# Changing a nanobody at a phage chaperone's surface

An aspartate on a strand of the target is surrounded by the starting nanobody, which meets it with backbone, a serine hydroxyl, an arginine and an isoleucine. The target is a tail assembly chaperone from an unclassified Caudoviricetes phage, possibly just one domain of it. All structures and outcomes here are computed predictions, with nothing measured in a laboratory.

Target sequence: MTMNKTTGQFETADGTVHEGIRIMLQDKLQLERTARIKKWDVQESPFTTTAFLVWHAAKREKITELSFEEFSDQIIDATMDTEGDDSDLAQS

Starting nanobody: EVQLQASGGGLVQPGGSLRLSCAASGITLSFYSMSWYRQAPGKQREVVATIGGSGRTKYQDSVEGRFTISRDMAKNTVYLQMNSLKPEDTAVYFCNAQDIIFPGTEYWGQGTQVTVSS

Folding the sequences together gives this model.
């Protein structure tokens, strides 16, 4: 059994794309802590959840210095993909 | 409630084409890794194609170039266009949705039979 990798990407207003941002367990744990405090329904707020995970990972990797609020206001989009099974599927 | 309704299977001759559809309800496709799996008699279920949250696609080696996974966000539906079908493509095909954030959350559709007979 192979663990799936979750990666994130975001696009800034100037068209720059930052991709290959690994989403780690610590990012997910911080999401849970933050969601509890902010009373987010993680399951029913997938845009907020996605933006937070990508932001937290990007900040941890020093790709962005923005706060979450600033990040959410300034990026064009943030998305995530599952990457961990490259050996199971041909890349296209 | 999440439901994945797979359809479009059938009997075709070698070299023929079919398009499978997976109509999803209760989820938004961009937050799920959507996959087609297949299972032939006596074999383990295997992943055939995947489309991720960004729209990026991946394919099993044996189908790359012949099959195309796609999605229509307005209809909340995932497709598998299967061209140049071969007898070894005969299987029950299943639609799968896996939550990208919480991968333990996974949904399966009912299978649709594809039979490629010579």
């Amino acid at each position: 059994m192979t663990m799936n990798k979750t990666t994130g990407q975001f696009e800034t207003a100037d068209g720059t794309v930052h991709e290959g941002i690994r989403i780690m367990l610590q990012d997910k744990l911080q999401l849970e802590r933050t969601a509890r405090i902010k009373k987010w329904d993680v399951q029913e707020s997938p845009f907020t959840t996605t933006a937070f995970l990508v932001w937290h990972a990007a900040k941890r990797e020093k790709i962005t210095e923005l706060s979450f609020e600033e990040f959410s206001d300034q990026i064009i989009d943030a998305t995530m993909d599952t990457e961990g099974d490259d050996s199971d599927l041909a890349q296209s | 409630e999440v439901q994945l309704q797979a359809s479009g299977g059938g009997l075709v001759q070698p070299g023929g084409s079919l398009r499978l559809s997976c109509a999803a309800s209760g989820i938004t496709l961009s937050f799920y890794s959507m996959s087609w799996y297949r299972q032939a008699p006596g074999k383990q279920r295997e992943v055939v194609a995947t489309i991720g949250g960004s729209g990026r696609t991946k394919y099993q080696d044996s189908v790359e170039g012949r099959f195309t996974i796609s999605r229509d966000m307005a209809k909340n539906t995932v497709y598998l266009q299967m061209n140049s079908l071969k007898p070894e493509d005969t299987a029950v095909y299943f639609c799968n949705a896996q939550d990208i954030i919480f991968p333990g959350t996974e949904y399966w559709g009912q299978g649709t039979q594809v039979t490629v007979s010579s």

Numbering is sequential along each chain, rather than by an antibody scheme, making that aspartate target D81. Each step changes the binder and is compared with the parent sequence, the best design so far.

## G52→Q / F102→M

Problem: Binder G52 in CDR2 grazes target D81, while F102 in CDR3 rests against target V42. What do glutamine and methionine do here?

Solution: The predicted effect is positive, and both enter the parent sequence. Q52 lies against D81 and hydrogen-bonds to the target's T82 backbone. M102 finds no lasting partner, and binder R56 loses its salt bridge to target E19. Glutamine's reach may be the gain, but neither change is tested alone.

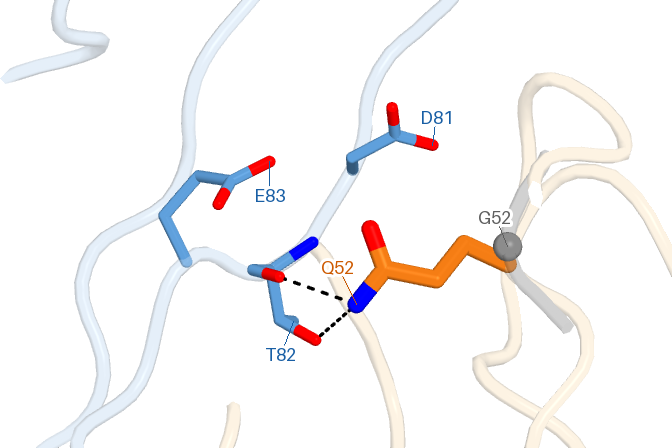
G52→Q beside target D81, T82 and E83, with the old side chain gray, the new one orange and target residues blue. Each close-up shows one of several predicted models, with close polar atoms joined by dashes; some don't hold up in repeat predictions, and the text doesn't count them.

## I101→Y

Problem: Binder I101 in CDR3 nestles among target K28, L53 and M80, its backbone hydrogen-bonded to K28. How does tyrosine fare?

Solution: Predicted binding is sharply reduced. No reliable bound arrangement emerges, perhaps because the phenol ring is too large for this space.

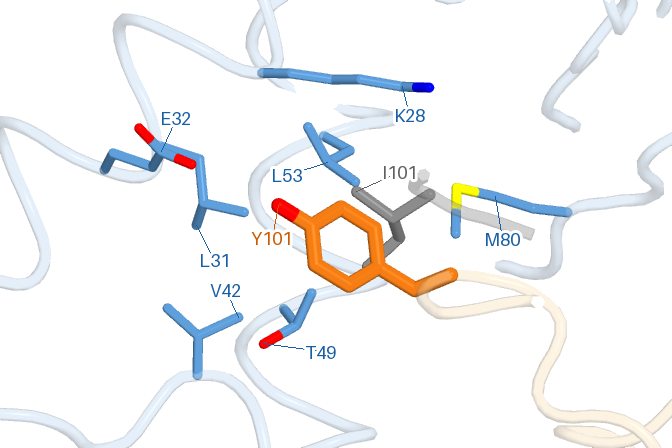
I101→Y with target K28, L53 and M80.

## F31→S / Q98→Y

Problem: Binder F31 in CDR1 leans on target P46 and T49, and Q98 in CDR3 hydrogen-bonds to target N4. What follows from serine and tyrosine?

Solution: The pair is expected to hurt badly. The nanobody cannot be placed with confidence, and either lost nonpolar surface or the added ring could be responsible.

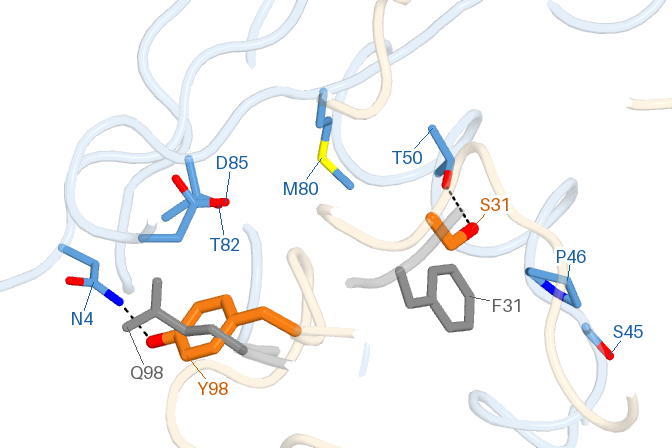
F31→S / Q98→Y with target N4, P46 and T82.

## F31→N / D99→H

Problem: Binder F31 touches target P46 and T49, whereas D99 in CDR3 only brushes target T82. How do asparagine and histidine compare?

Solution: Together they are predicted to be harmful. N31 keeps only P46, and H99 has no consistent contact. Neighboring I100 loses its backbone bond to target T6 and its packing on D81, suggesting a CDR3 shift that either change could cause.

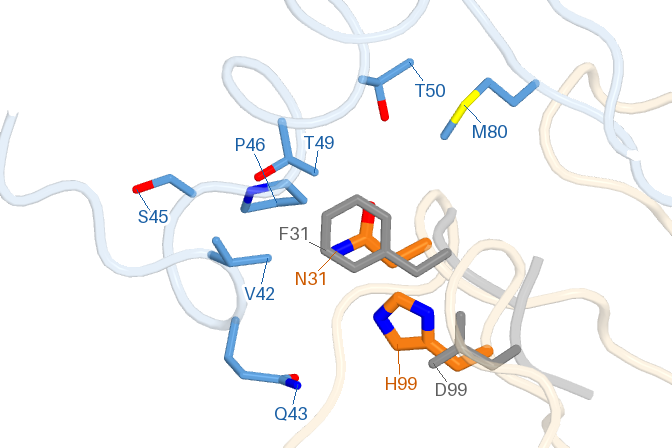
F31→N / D99→H with target P46, T49 and M80.

## F31→L

Problem: Binder F31 sets an aromatic ring against target P46 and T49. What if it becomes leucine?

Solution: Predicted binding is improved, and L31 joins the parent sequence. It retains P46 but not T49, so contacts alone do not explain the gain. A smaller nonpolar group may sit more comfortably against this helix.

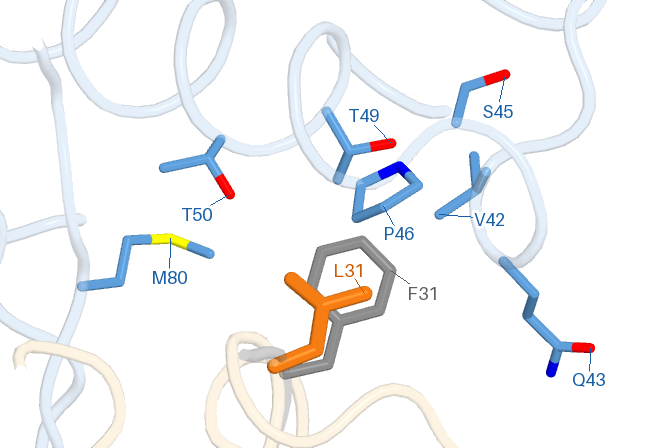
F31→L with target P46, T49 and T50.

## T28→S / I100→G

Problem: Binder T28 in CDR1 touches target P46. I100 in CDR3 covers target M80, D81 and T82, with a backbone hydrogen bond to T6. What does trimming both do?

Solution: The predicted effect is strongly negative. S28 still touches P46, but G100 keeps only the T6 bond. Binder Q52 loses a hydrogen bond to T82 and I101 its packing on target K28, although binder K58 gains a salt bridge to E83. Uncovering the strand is the likelier cause, though the changes are not separated.

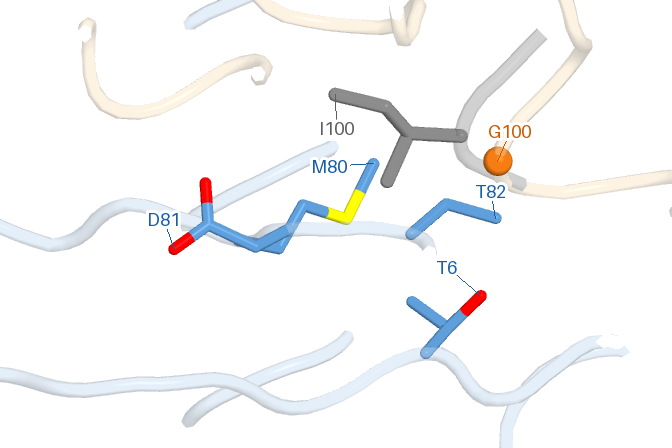
I100→G with target T6, M80, D81 and T82.

## S30→N

Problem: Binder S30 in CDR1 skims target P46 and M80. Does asparagine make a difference?

Solution: Predicted binding is essentially unchanged, so the parent sequence keeps serine. N30 settles against P46, but a polar amide probably gains little from a proline ring.

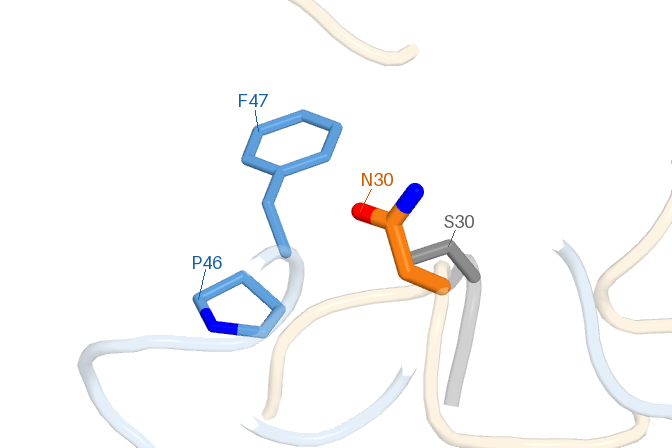
S30→N with target P46 and F47.

## G53→Y

Problem: Binder G53 in CDR2 hydrogen-bonds to target D81 through its backbone. What happens with tyrosine?

Solution: It is predicted to destabilize the complex severely, leaving no trustworthy pose. The loop may need glycine's small size or backbone freedom to approach D81.

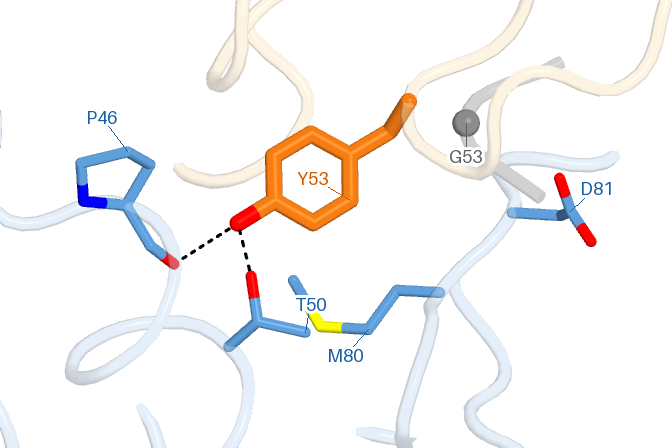
G53→Y with target P46, M80 and D81.

## I101→V

Problem: Binder I101 contacts target K28, L53 and M80. What is the effect of valine, one carbon smaller?

Solution: This change is expected to hurt. V101 preserves the K28 backbone bond and packing on K28 and L53, but loses M80, probably for lack of reach.

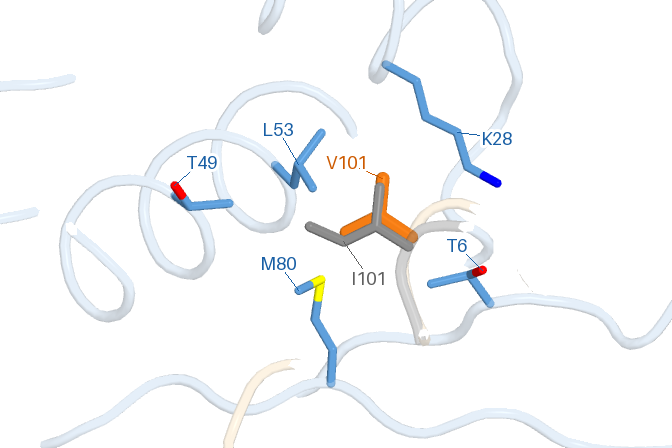
I101→V with target K28, L53 and M80.

## I100→N

Problem: Binder I100 lies along target M80, D81 and T82. How does a polar residue of similar size perform?

Solution: Predicted binding is greatly reduced. N100 keeps the bond to target T6 and both touches and hydrogen-bonds to T82, but leaves M80 and D81. Binder Q52 loses a T82 bond, while binder T57 and K58 gain polar links to target S92 and E83, respectively. These apparently cannot replace nonpolar coverage of the strand.

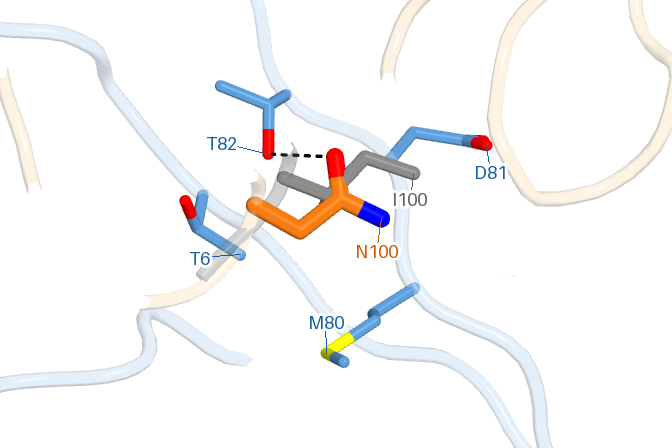
I100→N with target T6, M80, D81 and T82.

## L31→N

Problem: Binder L31 rests on target P46. What does asparagine do on its own?

Solution: It is predicted to be very harmful. N31 still meets P46, while binder S54 slips off target T79. With a similar shape but greater polarity, asparagine likely pays more to shed water here.

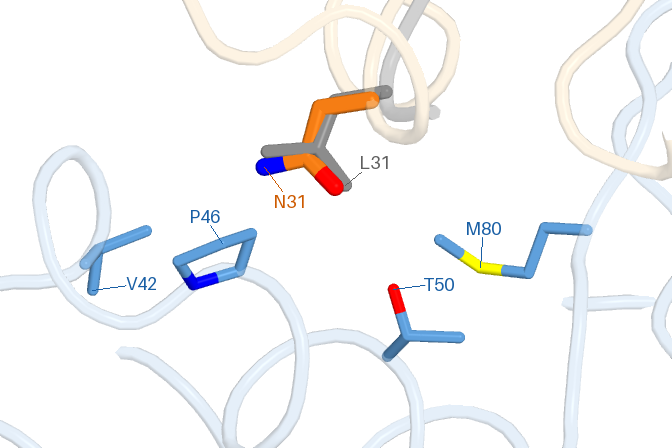
L31→N with target V42, P46 and M80.

## L31→K

Problem: Binder L31's partner is target P46. How does long, charged lysine compare?

Solution: A strongly negative effect is predicted. K31 maintains the P46 contact, but binder Q52 loses a hydrogen bond to target T82. Lysine forms no salt bridge, so its charge may be poorly accommodated.

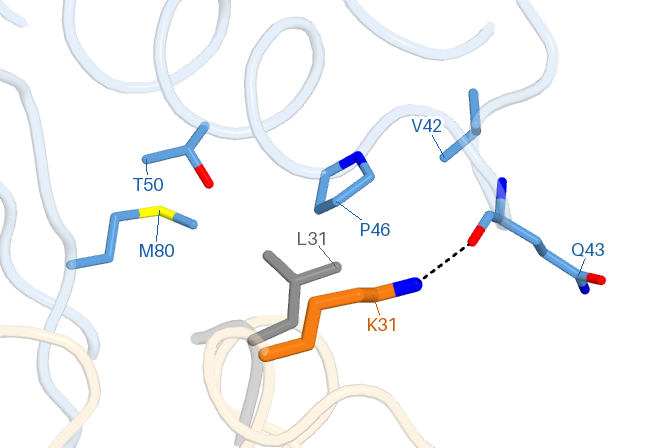
L31→K with target V42, Q43 and P46.

## S54→V

Problem: Binder S54 in CDR2 touches target T79 and hydrogen-bonds to D81 through both backbone and hydroxyl. What does valine bring?

Solution: Predicted binding is much reduced. V54 keeps only T79. Binder G53 also lets go of D81, Q52 loses a bond to target T82, and T28 leaves target P46. The hydroxyl probably helps seat the whole loop around the carboxylate.

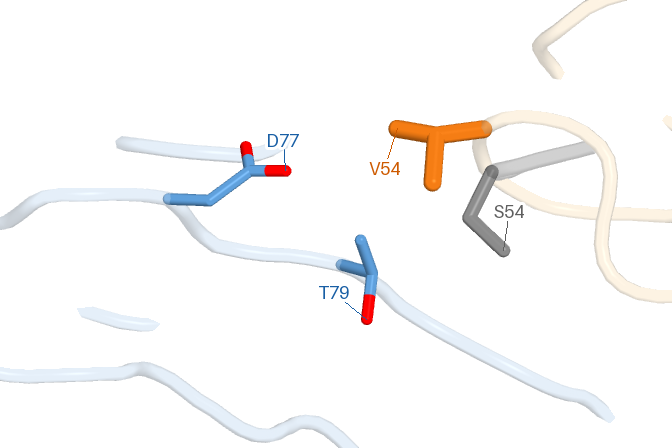
S54→V with target D77 and T79, the old binder laid onto the new pose.

## I101→L

Problem: Binder I101 fits between target K28, L53 and M80. What about its isomer, leucine?

Solution: The predicted effect is negative. L101 holds L53, M80 and the backbone bond, but no longer packs against K28. Since valine and tyrosine also fall short, isoleucine's particular shape seems to matter.

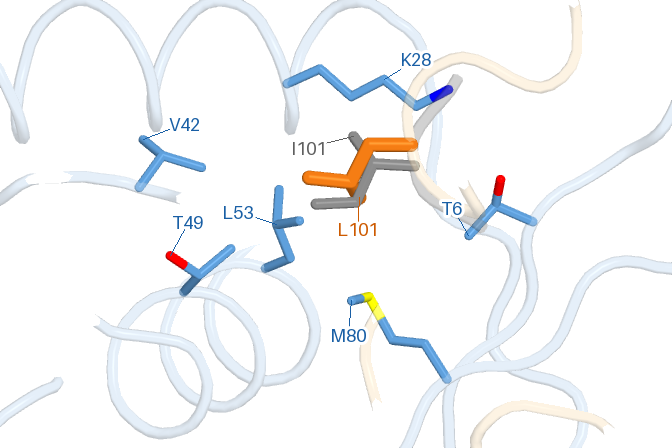
I101→L with target K28, L53 and M80.

## I100→P

Problem: Binder I100 spans target M80 to T82 and bonds to T6 through its backbone. How does proline behave?

Solution: It is expected to hurt considerably. P100 packs only on M80, and its backbone bonds to target K28 instead of T6, perhaps because proline has no amide hydrogen. Binder Y32, S33 and Y37 gain hydrogen bonds while Q52, S54 and I101 lose contacts, suggesting a shifted interface.

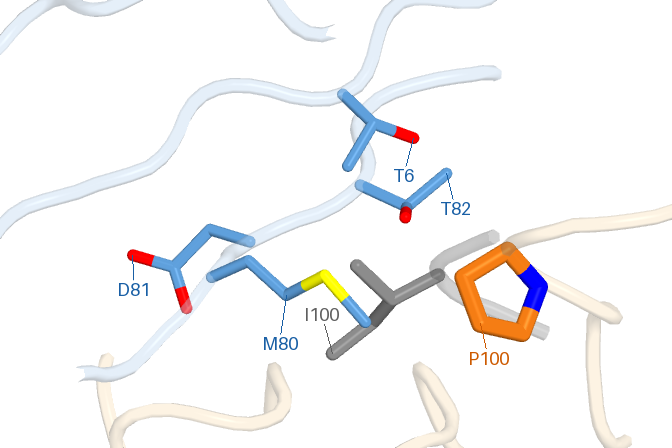
I100→P with target T6, M80, D81 and T82.

## I100→F

Problem: Binder I100 presents an aliphatic surface to target M80, D81 and T82. What does an aromatic ring do?

Solution: Phenylalanine is predicted to destabilize the complex. It preserves these contacts and the T6 bond, and binder G53 gains a backbone bond to M80. However, binder S54, I101 and P103 lose their packing on target T79, M80 and N4, respectively, so the ring may displace its neighbors.

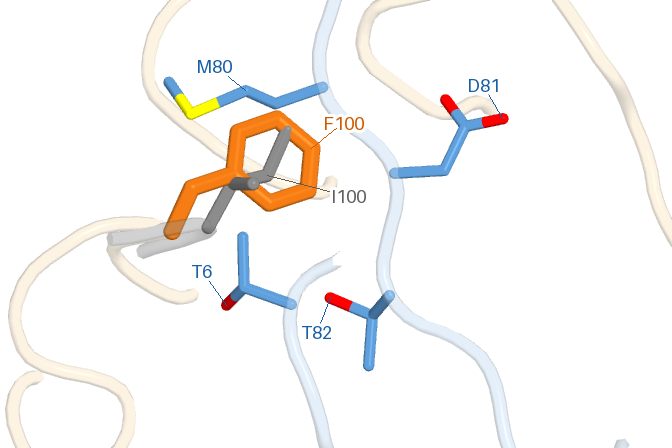
I100→F with target T6, M80, D81 and T82.

## S30→I

Problem: Binder S30 makes only glancing contact with target P46 and M80. How does isoleucine fare?

Solution: The change is expected to help, and it enters the parent sequence. I30 packs against both P46 and F47 of the target. Those rings likely suit a hydrocarbon partner better than serine or asparagine.

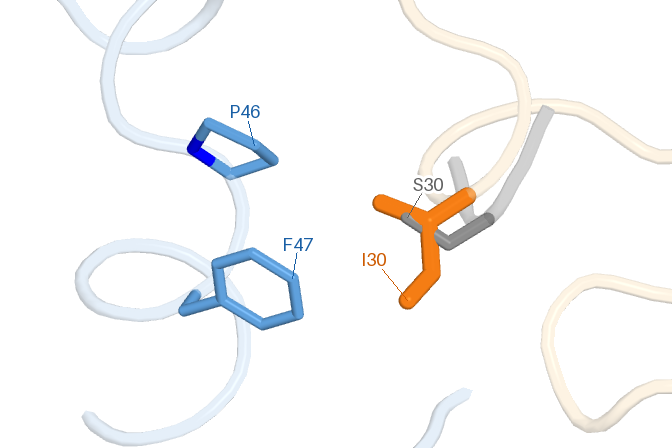
S30→I with target P46 and F47.

## Q52→N / I100→V

Problem: Binder Q52 touches target D81 and hydrogen-bonds to T82's backbone and side chain. I100 covers target M80 to T82 and bonds to T6. What if each loses a carbon?

Solution: Predicted binding is markedly reduced, so neither is kept. V100 retains isoleucine's partners, but N52 loses the T82 side-chain bond, and binder G53 loses its D81 bond. Shorter reach at position 52 is a plausible cause, though valine may contribute.

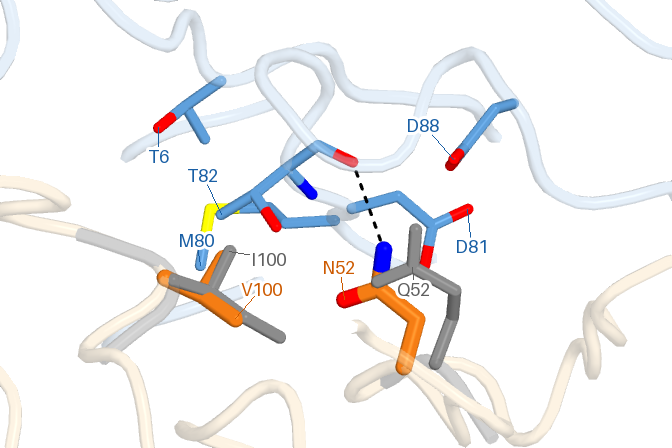
Q52→N / I100→V with target M80, D81 and T82.

## What this target wants from a binder

The best design carries S30→I / F31→L / G52→Q / F102→M. Its predicted binding is greatly improved over the start, with moderate confidence in the modelled interface.

Final nanobody: EVQLQASGGGLVQPGGSLRLSCAASGITLILYSMSWYRQAPGKQREVVATIQGSGRTKYQDSVEGRFTISRDMAKNTVYLQMNSLKPEDTAVYFCNAQDIIMPGTEYWGQGTQVTVSS

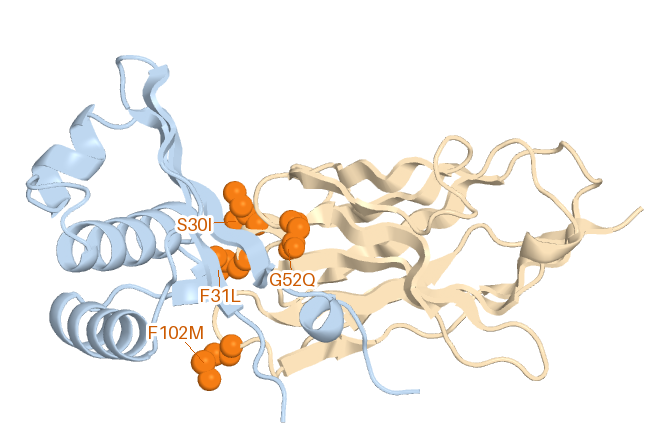
The whole final complex, with the target pale blue, the binder pale orange and side chains that differ from the start as orange spheres.

At the target strand around D81, the predictions favor a close, polar CDR2: glutamine at binder position 52 reaching T82, glycine at 53 and serine at 54. Binder R56, never varied, adds salt bridges to target E19, D81 and E83.

In CDR3 they favor isoleucine at both 100 and 101, the first covering target M80 to T82 and the second fitting among K28, L53 and M80. In CDR1 they favor aliphatic side chains, with I30 against target P46 and F47 and L31 against Q43 and P46. Any benefit of binder M102 remains unresolved.

The predictions argue against polar or charged residues at binder position 31, bulk at 53, losing the hydroxyl at 54, and smaller, polar or aromatic replacements for the CDR3 isoleucines. New hydrogen bonds elsewhere do not appear to make up for disturbing these close fits.